User: An arginine on a loop, near an exposed hydrophobic strand, marks this site on a Myxococcota protein containing a peptidase M17 leucyl aminopeptidase N-terminal domain.

The target is: MALSVLPLDLARWDEAKRDCLVLPVFKDDRPLRGAAGLADWRMCGRLSRLVKTNRASAEAGETMLLPPGRRLKFSRILWFGLGESKGYSDDRFRKDLDWILTVVGKANVTDWAVQPPGRASGLIGARRAVELMMELEALDTQPVVLLEDPAGQKDIAELLRSQREAIVR

The starting 83-residue minibinder is: PTEIEIDDLDDDDENDENRKIRRKKIKKYFESKGFDVEEDGDDLILKLKKKGSISQLLKALKEFEDKNSEVELYFRLKSLPNL

Structure prediction before any mutation:
């Protein structure tokens, strides 16, 4: 898996210059959280206006393609509605991630950045999210950058280091 | 072909006539860029026929927004892209 981690930091995202920003969003993310909130800030509230005007509902299965405009250095934004956050589970995470991978693949996205589903709201731990992502062989063919807060960055770094050490031994 | 709904953010005081004028402008623009755009009631449906068309669509969208800064467009995917 070609996995790396970046902070929730717009300047660092601009330096990375990834093709696609992937935004999985729950219906009850009001206001928008984490990576979606930062992107919204950089886009001068464009995403929040879509939510406020009910043009983006985040119902489960909602899929939108958005241009980043001049303010973000991604080539495109893919929005994925996750439905209600209540009852979020490992099984829903697997289904959401599989859906995201299917769309990303069919849209010929070459590289992408995502704060994994449920991470912005703390519904799943950073280590667990990565463990579940590693279960998907499809990720081995796509470079993905995880967007994370400092605690998530630390947890992921420790996980990746422990896996490299196990292989060496 | 992949079907994509083109939507825009309306002004709060938008009347039906102004909305129709704006939607006709949007339709004509994307048709002038070579896209197949159909009306389905109030919806504008763009059909992508060729692989790579999403990149062309986003380029056309950026150009439209540069020339029409008061109009914000977005695309809703009606089916999985097969591009």
């Amino acid at each position: 898996m070609a996995l790396s981690v970046l902070p929730l930091d717009l300047a660092r995202w601009d330096e990375a210059k990834r093709d696609c920003l992937v935004l999985p969003v729950f219906k009850d993310d009001r206001p928008l959280r984490g990576a979606a909130g930062l992107a919204d800030w950089r886009m001068c509230g464009r995403l929040s206006r879509l939510v406020k005007t009910n043009r983006a509902s985040a119902e489960a299965g909602e899929t939108m393609l958005l241009p980043p405009g001049r303010r973000l250095k991604f080539s495109r934004i893919l929005w994925f509605g996750l439905g209600e956050s209540k009852g979020y589970s490992d099984d829903r995470f697997r289904k959401d991630l599989d859906w995201i991978l299917t769309v990303v693949g069919k849209a010929n996205v070459t590289d992408w950045a995502v704060q994994p589903p449920g991470r912005a709201s703390g519904l799943i731990g950073a280590r667990r999210a990565v463990e579940l992502m590693m279960e998907l062989e499809a990720l081995d063919t796509q470079p993905v950058v995880l967007l994370e807060d400092p605690a998530g960055q630390k947890d992921i770094a420790e996980l990746l280091r422990s896996q490299r050490e196990a292989i060496v031994r | 072909p992949t079907e994509i709904e083109i939507d825009d953010l309306d002004d709060d005081d938008e009347n039906d006539e102004n909305r129709k004028i704006r939607r006709k402008k949007i339709k004509k623009y994307f048709e002038s860029k070579g896209f197949d755009v159909e009306e389905d009631g109030d919806d504008l449906i763009l059909k992508l026929k060729k692989k790579g068309s999403i990149s062309q669509l986003l380029k056309a969208l950026k150009e439209f927004e540069d020339k029409n800064s008061e109009v914000e467009l977005y695309f809703r995917l009606k089916s999985l892209p097969n591009l």

How do they meet?

Expert: The structures and every gain or loss in binding are computed predictions, unconfirmed by measurement. That arginine, target Arg55, meets binder Asp7, Asp8, Leu9, Tyr74 and Arg76. The binder's fourth strand pairs with the backbone of target Thr63 and Leu65, while its second helix lies against target Leu65, Pro67 and Arg76.

User: What happens with binder mutations Arg23 to Tyr, Glu65 to Asp and Pro81 to Ile?

Expert: The design ranks lower than the start, and no reliable pose emerges. In the first helix, Arg23 sits near the like charge of target Arg55, while loop residue Pro81 grazes target Lys106. Glu65, in the second helix, forms a salt bridge with target Arg46, which a shorter aspartate may struggle to reach.

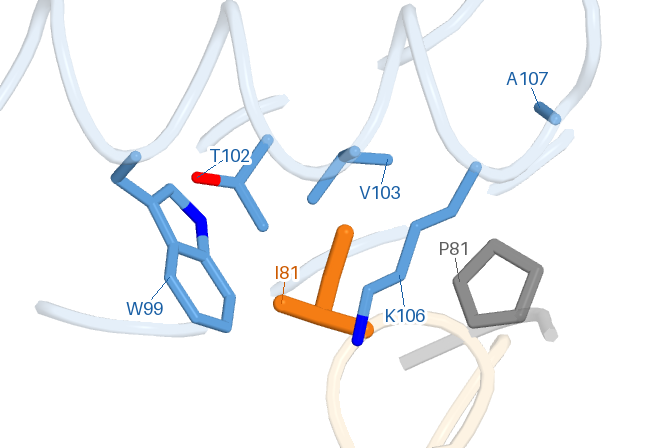
Pro81 to Ile, overlaid on the earlier pose, with the old side chain gray, the new orange, and target residues including Trp99 and Lys106 blue. The close-ups each come from a single predicted structure, whose polar contacts are dashed; the description keeps to bonds found in a majority of the models.

User: And Leu58 to Phe with Arg76 to Lys?

Expert: The pair is predicted to strengthen binding and carries forward. On the second helix, Phe58 keeps leucine's contacts with target Leu65 and Arg76 and adds Leu66 and Leu78, suggesting that a ring fills this largely hydrophobic patch better. Binder Lys76 retains the hydrogen bond to target Arg55's backbone, adding a salt bridge to Glu62 and packing against Met64. Either mutation could outweigh binder Asp66's lost bridge to target Arg70.

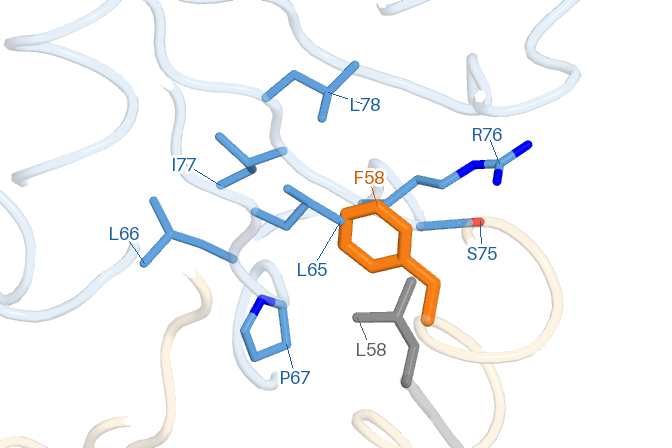
Leu58 to Phe beside target Leu65, Leu66, Arg76 and Leu78.

User: What about Phe58 to His, Glu72 to Arg, Asn82 to Gly and Leu83 to Phe?

Expert: This design is far less likely to bind, by the model, and its placement is uncertain. The loop mutations alter residues that meet target Arg46, Arg49 and Lys106. Polar histidine may suit the leucine patch poorly, though its effect is not isolated.

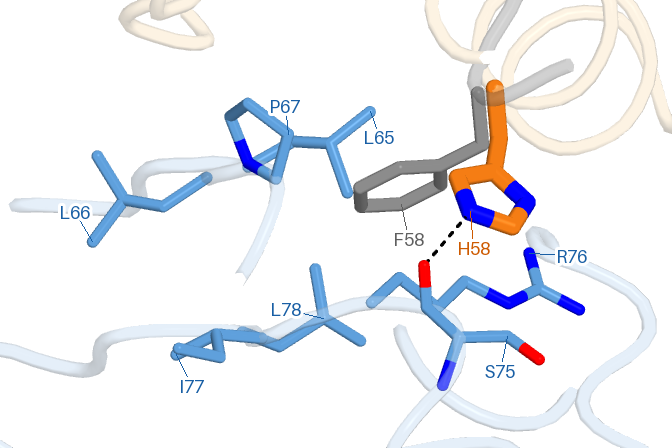
Phe58 to His near target Leu65, Leu66 and Leu78.

User: How do Glu65 to Trp and Tyr74 to Lys fare?

Expert: They rank far lower, without a dependable pose. Tryptophan cannot keep Glu65's salt bridge to target Arg46. Tyr74 rests against target Leu50, Arg55 and Leu66, so lysine probably sacrifices packing while bringing positive charge toward an arginine.

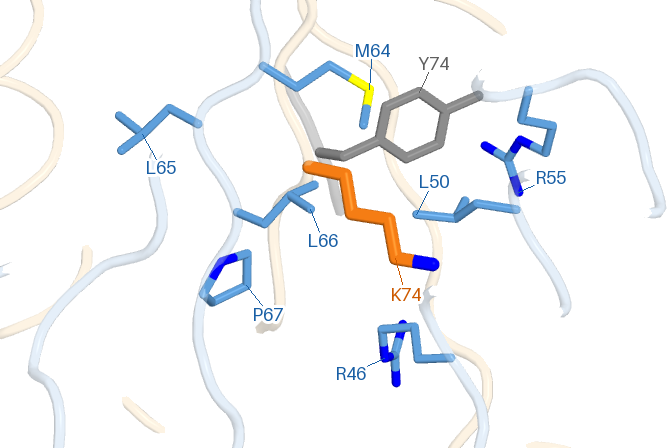
Tyr74 to Lys near target Leu50, Arg55 and Leu66.

User: What of Leu9 to Met, Lys51 to Ser, Asp66 to Trp and Asn82 to Tyr?

Expert: The modelled interface deteriorates sharply. Loop residue 9 keeps target Leu50 but leaves Arg55 for Arg46 and Arg49. Ser51 brushes target Lys106, and binder positions 66 and 82 lose faint contacts. Branched leucine may fit beside Arg55 better than flexible methionine.

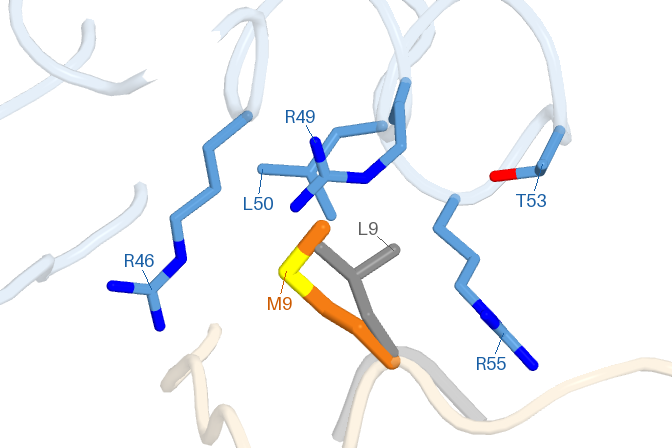
Leu9 to Met among target Arg46, Arg49, Leu50 and Arg55.

User: And Phe58 to Glu, Leu73 to Asp, Tyr74 to Asp and Phe75 to Trp?

Expert: These are predicted to destabilize the complex greatly, leaving no trustworthy pose. Acids replace the rings that cover target leucines from positions 58 and 74, and burying charge is probably costly. The backbone bonds from Leu73 to target Arg46 and from Phe75 to target Leu65 may also suffer.

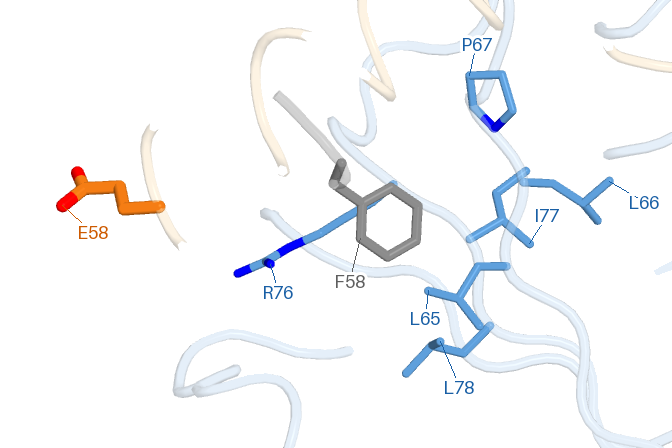
Phe58 to Glu, overlaid on the earlier pose, near target Leu65 and Arg76.

User: What follows from Leu9 to Asn, Glu65 to Gln and Glu72 to Gln?

Expert: Binding is predicted to weaken. Asn9 gives up packing against target Leu50 and only skims Arg46 and Arg55. The neutral glutamines lose the salt bridges to target Arg46 and Arg49, although Gln72 hydrogen-bonds to Arg46. Binder Lys76 also loses its bridge, so several causes are plausible.

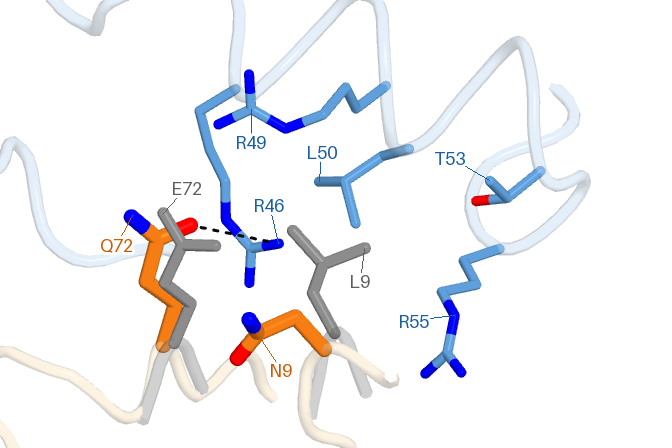
Leu9 to Asn and Glu72 to Gln near target Arg46, Arg49 and Leu50.

User: How about Lys51 to Ser with Glu72 to Asp?

Expert: That ranks lower. Ser51 gains packing against target Lys106 from its loop, while Asp72 stays against target Arg46 but loses the bridge to Arg49. Shorter reach at position 72 may matter, but either mutation could be responsible.

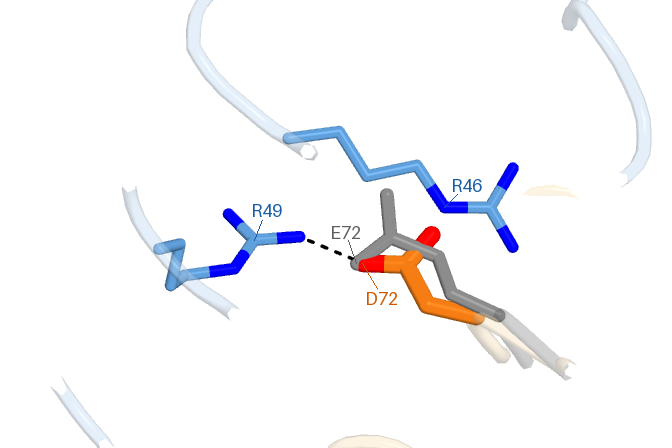
Glu72 to Asp beside target Arg46 and Arg49.

User: And Phe58 to Tyr with Leu83 to Met?

Expert: The modelled interface deteriorates. Tyr58 gains target Pro67 and a hydrogen bond to Ser75's backbone, but loses Leu66 and Leu78. The binder's terminal residue lets go of target Lys106, and Leu9 leaves target Arg55. The lost packing may outweigh the new bond.

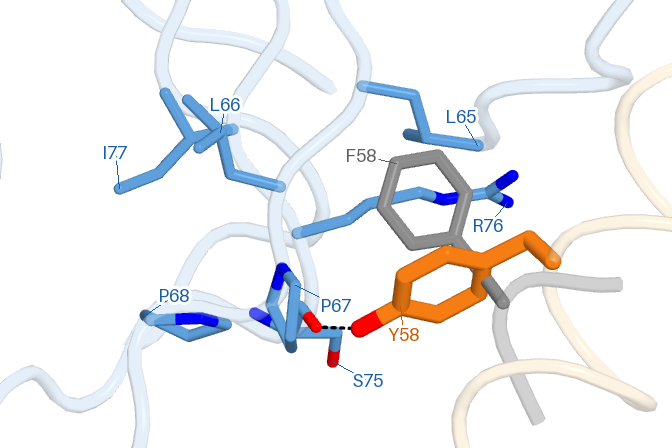
Phe58 to Tyr near target Leu65, Pro67 and Ser75.

User: What do Ile54 to Thr, Asp66 to Lys and Tyr74 to His do?

Expert: They are predicted to weaken binding. On the second helix, Thr54 adds hydrogen bonds to target Arg76 and Ala107's backbone, while Lys66 makes no lasting contact. His74 keeps target Leu50 and Leu66 but loses Arg55, perhaps because its ring is smaller. Binder Lys76's salt bridge also disappears.

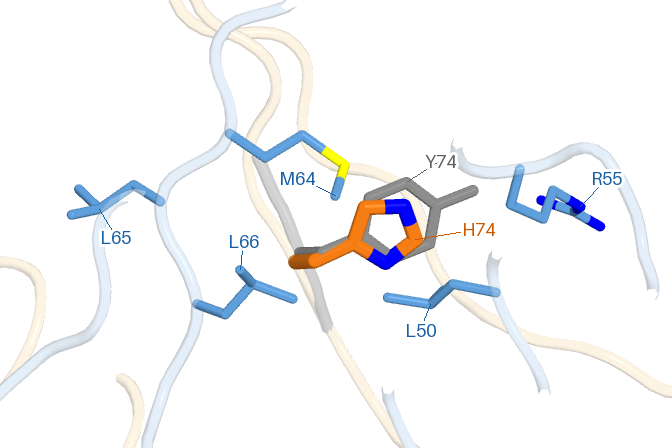
Tyr74 to His beside target Leu50, Arg55 and Leu66.

User: What about Asp8 to Ile and Phe75 to Trp?

Expert: The design ranks far lower. In the first strand, position 8 loses its backbone hydrogen bond to target Arg55, and binder Asp10 loses its bridge to that arginine. Trp75 keeps the strand pairing and reaches target Pro67, which binder Leu61 now misses, possibly through crowding.

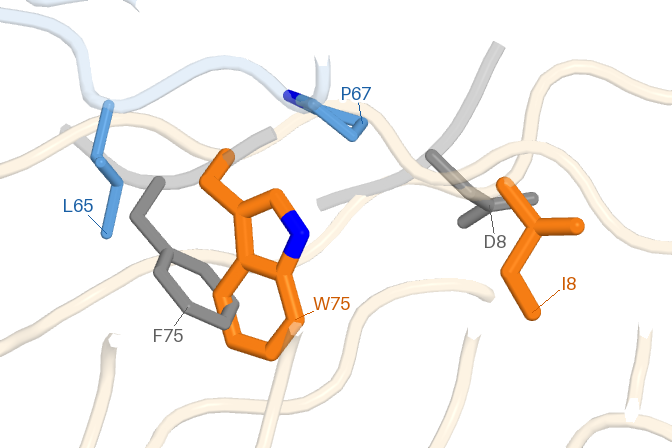
Phe75 to Trp and Asp8 to Ile, with target Leu65 and Pro67.

User: And Leu9 to Met, Ile54 to Val, Leu73 to Val and Tyr74 to Lys?

Expert: By the model, binding is much less likely, and no clear pose forms. Valine trims the side chain facing target Ala107 and alters the residue bonded to target Arg46. A likelier cause is replacing both Leu9 and Tyr74, which together cover target Leu50 and Arg55.

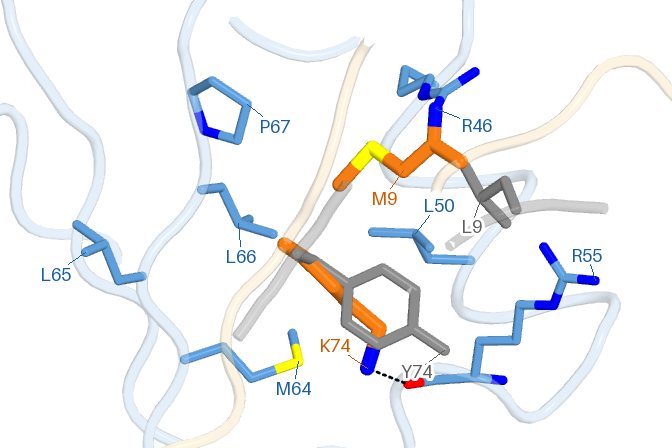
Tyr74 to Lys and Leu9 to Met near target Leu50 and Arg55.

User: How do Leu9 to Met, Asp66 to Gln and Leu73 to Glu compare?

Expert: They rank far below the best design so far, with no reliable placement. Leu9's packing may again be disturbed. Asp66 only grazes target Arg70, and Leu73 bonds to target Arg46 through its backbone, so contacts explain little about those side chains.

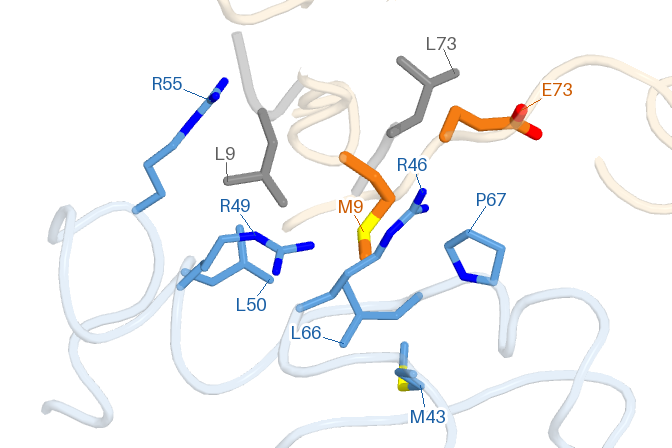
Leu9 to Met and Leu73 to Glu near target Arg46, Leu50 and Arg55.

User: What of Leu9 to Tyr, Glu72 to Gln, Leu73 to Asp and Leu77 to Ile?

Expert: These are predicted to destabilize the complex severely, and the pose is unresolved. Tyrosine may crowd target Leu50 and Arg55. The others could disturb the fourth strand, from its approach to target Arg46 to Leu77's pairing with target Thr63.

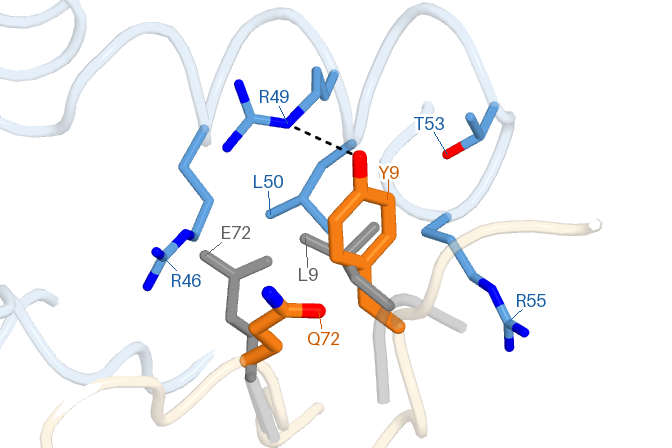
Leu9 to Tyr and Glu72 to Gln near target Arg46, Arg49 and Arg55.

User: And Phe58 to Gln with Asn82 to Leu?

Expert: This design ranks lower. Gln58 hydrogen-bonds to target Ser75's backbone but loses Leu66 and Leu78, and binder Lys76 loses its bridge. Position 82 still just brushes target Lys106. A polar bond seems a poor substitute for the ring's packing.

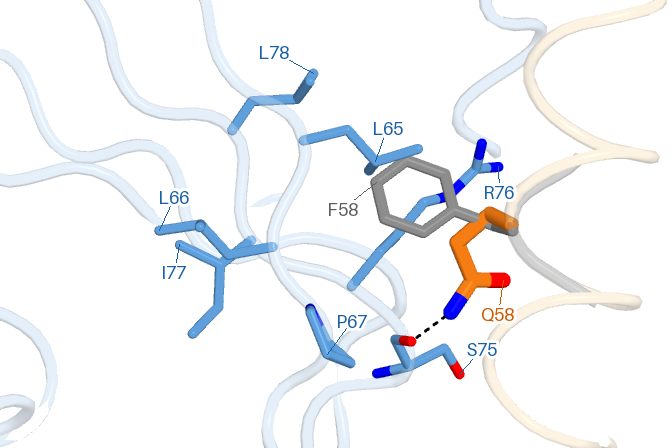
Phe58 to Gln near target Leu65, Ser75 and Arg76.

User: What happens with Phe58 to Tyr, Glu72 to Arg and Phe75 to Met?

Expert: The modelled interface improves, making this the best design so far. Tyr58 bonds to target Ser75's backbone and trades Leu78 for Pro67, this time keeping Leu66. Met75 preserves the pairing and packing with target Leu65, and its flexibility may help accommodate tyrosine. Arg72 loses the bridge to target Arg49 and rests against Arg46 despite their like charges. Binder Ile54 gains target Lys106, while Leu9 loses target Arg55. No single mutation can take the credit.

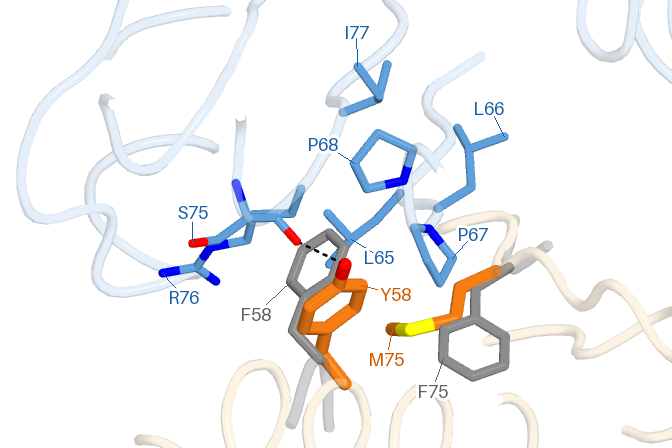
Phe58 to Tyr and Phe75 to Met beside target Leu65, Leu66 and Ser75.

User: On that background, what about Asp36 to Lys, Asp40 to Ala, Lys49 to Tyr and Lys51 to Gln?

Expert: They are predicted to stabilize the complex and are kept. Position 40 lies in the second strand and the rest in loops, none previously in steady contact with the target. Only Gln51 now reaches it, grazing Gly105 and Asn108. Elsewhere, binder Leu77 gains target Trp99 and Lys76 loses its bridge to target Glu62. These contacts do not clearly explain the gain.

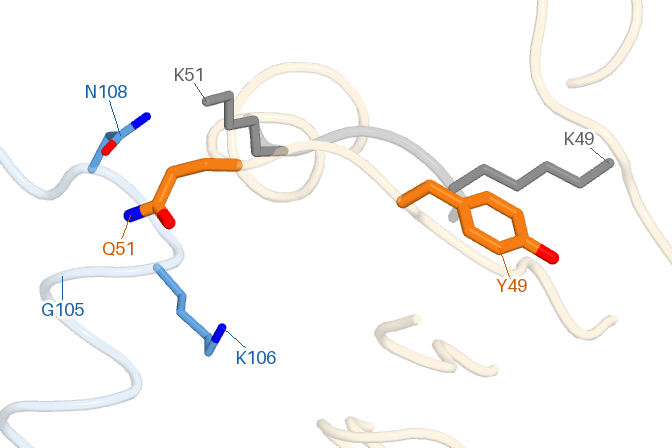
Lys51 to Gln and Lys49 to Tyr, with target Gly105, Lys106 and Asn108.

User: Which design is best overall?

Expert: That one, which ranks far higher than the start and has a confidently predicted interface.

Its sequence is: PTEIEIDDLDDDDENDENRKIRRKKIKKYFESKGFKVEEAGDDLILKLYKQGSISQLYKALKEFEDKNSEVRLYMKLKSLPNL

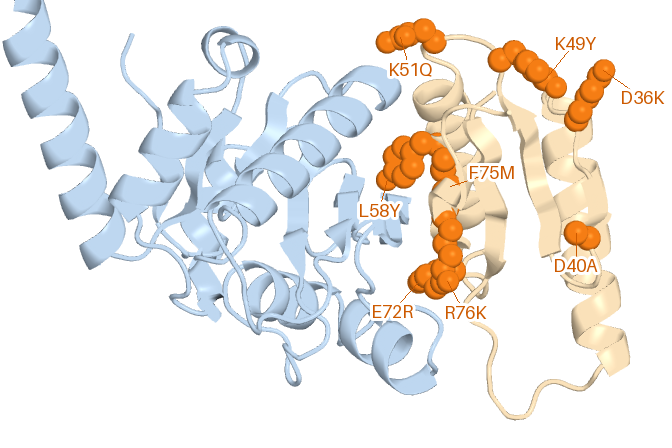
The final complex, with the target pale blue, the binder pale orange and side chains that differ from the start as orange spheres.

User: What does this target want from a binder?

Expert: The predictions favor strand pairing from binder positions 75 and 77 to target Leu65 and Thr63, with Met or Phe at 75 and Leu at 77. They favor an aromatic ring at 58 that reaches target Leu66: Phe, or Tyr in the right surroundings. Binder Leu9 and Tyr74 cover target Leu50 and Arg55, Lys76 bonds to that arginine's backbone, and Ile54 and Leu61 extend the hydrophobic packing. Around these, binder Asp10, Asp11 and Glu65 pair with target Arg55, Arg49 and Arg46, although position 72 need not be acidic.

The predictions disfavor replacing Leu9, Glu65, Leu73 or Tyr74, placing His, Gln or Glu at 58, or placing Trp at 75. Extra hydrogen bonds do not appear to repay lost packing. Because every design combines mutations, each of these preferences remains an inference.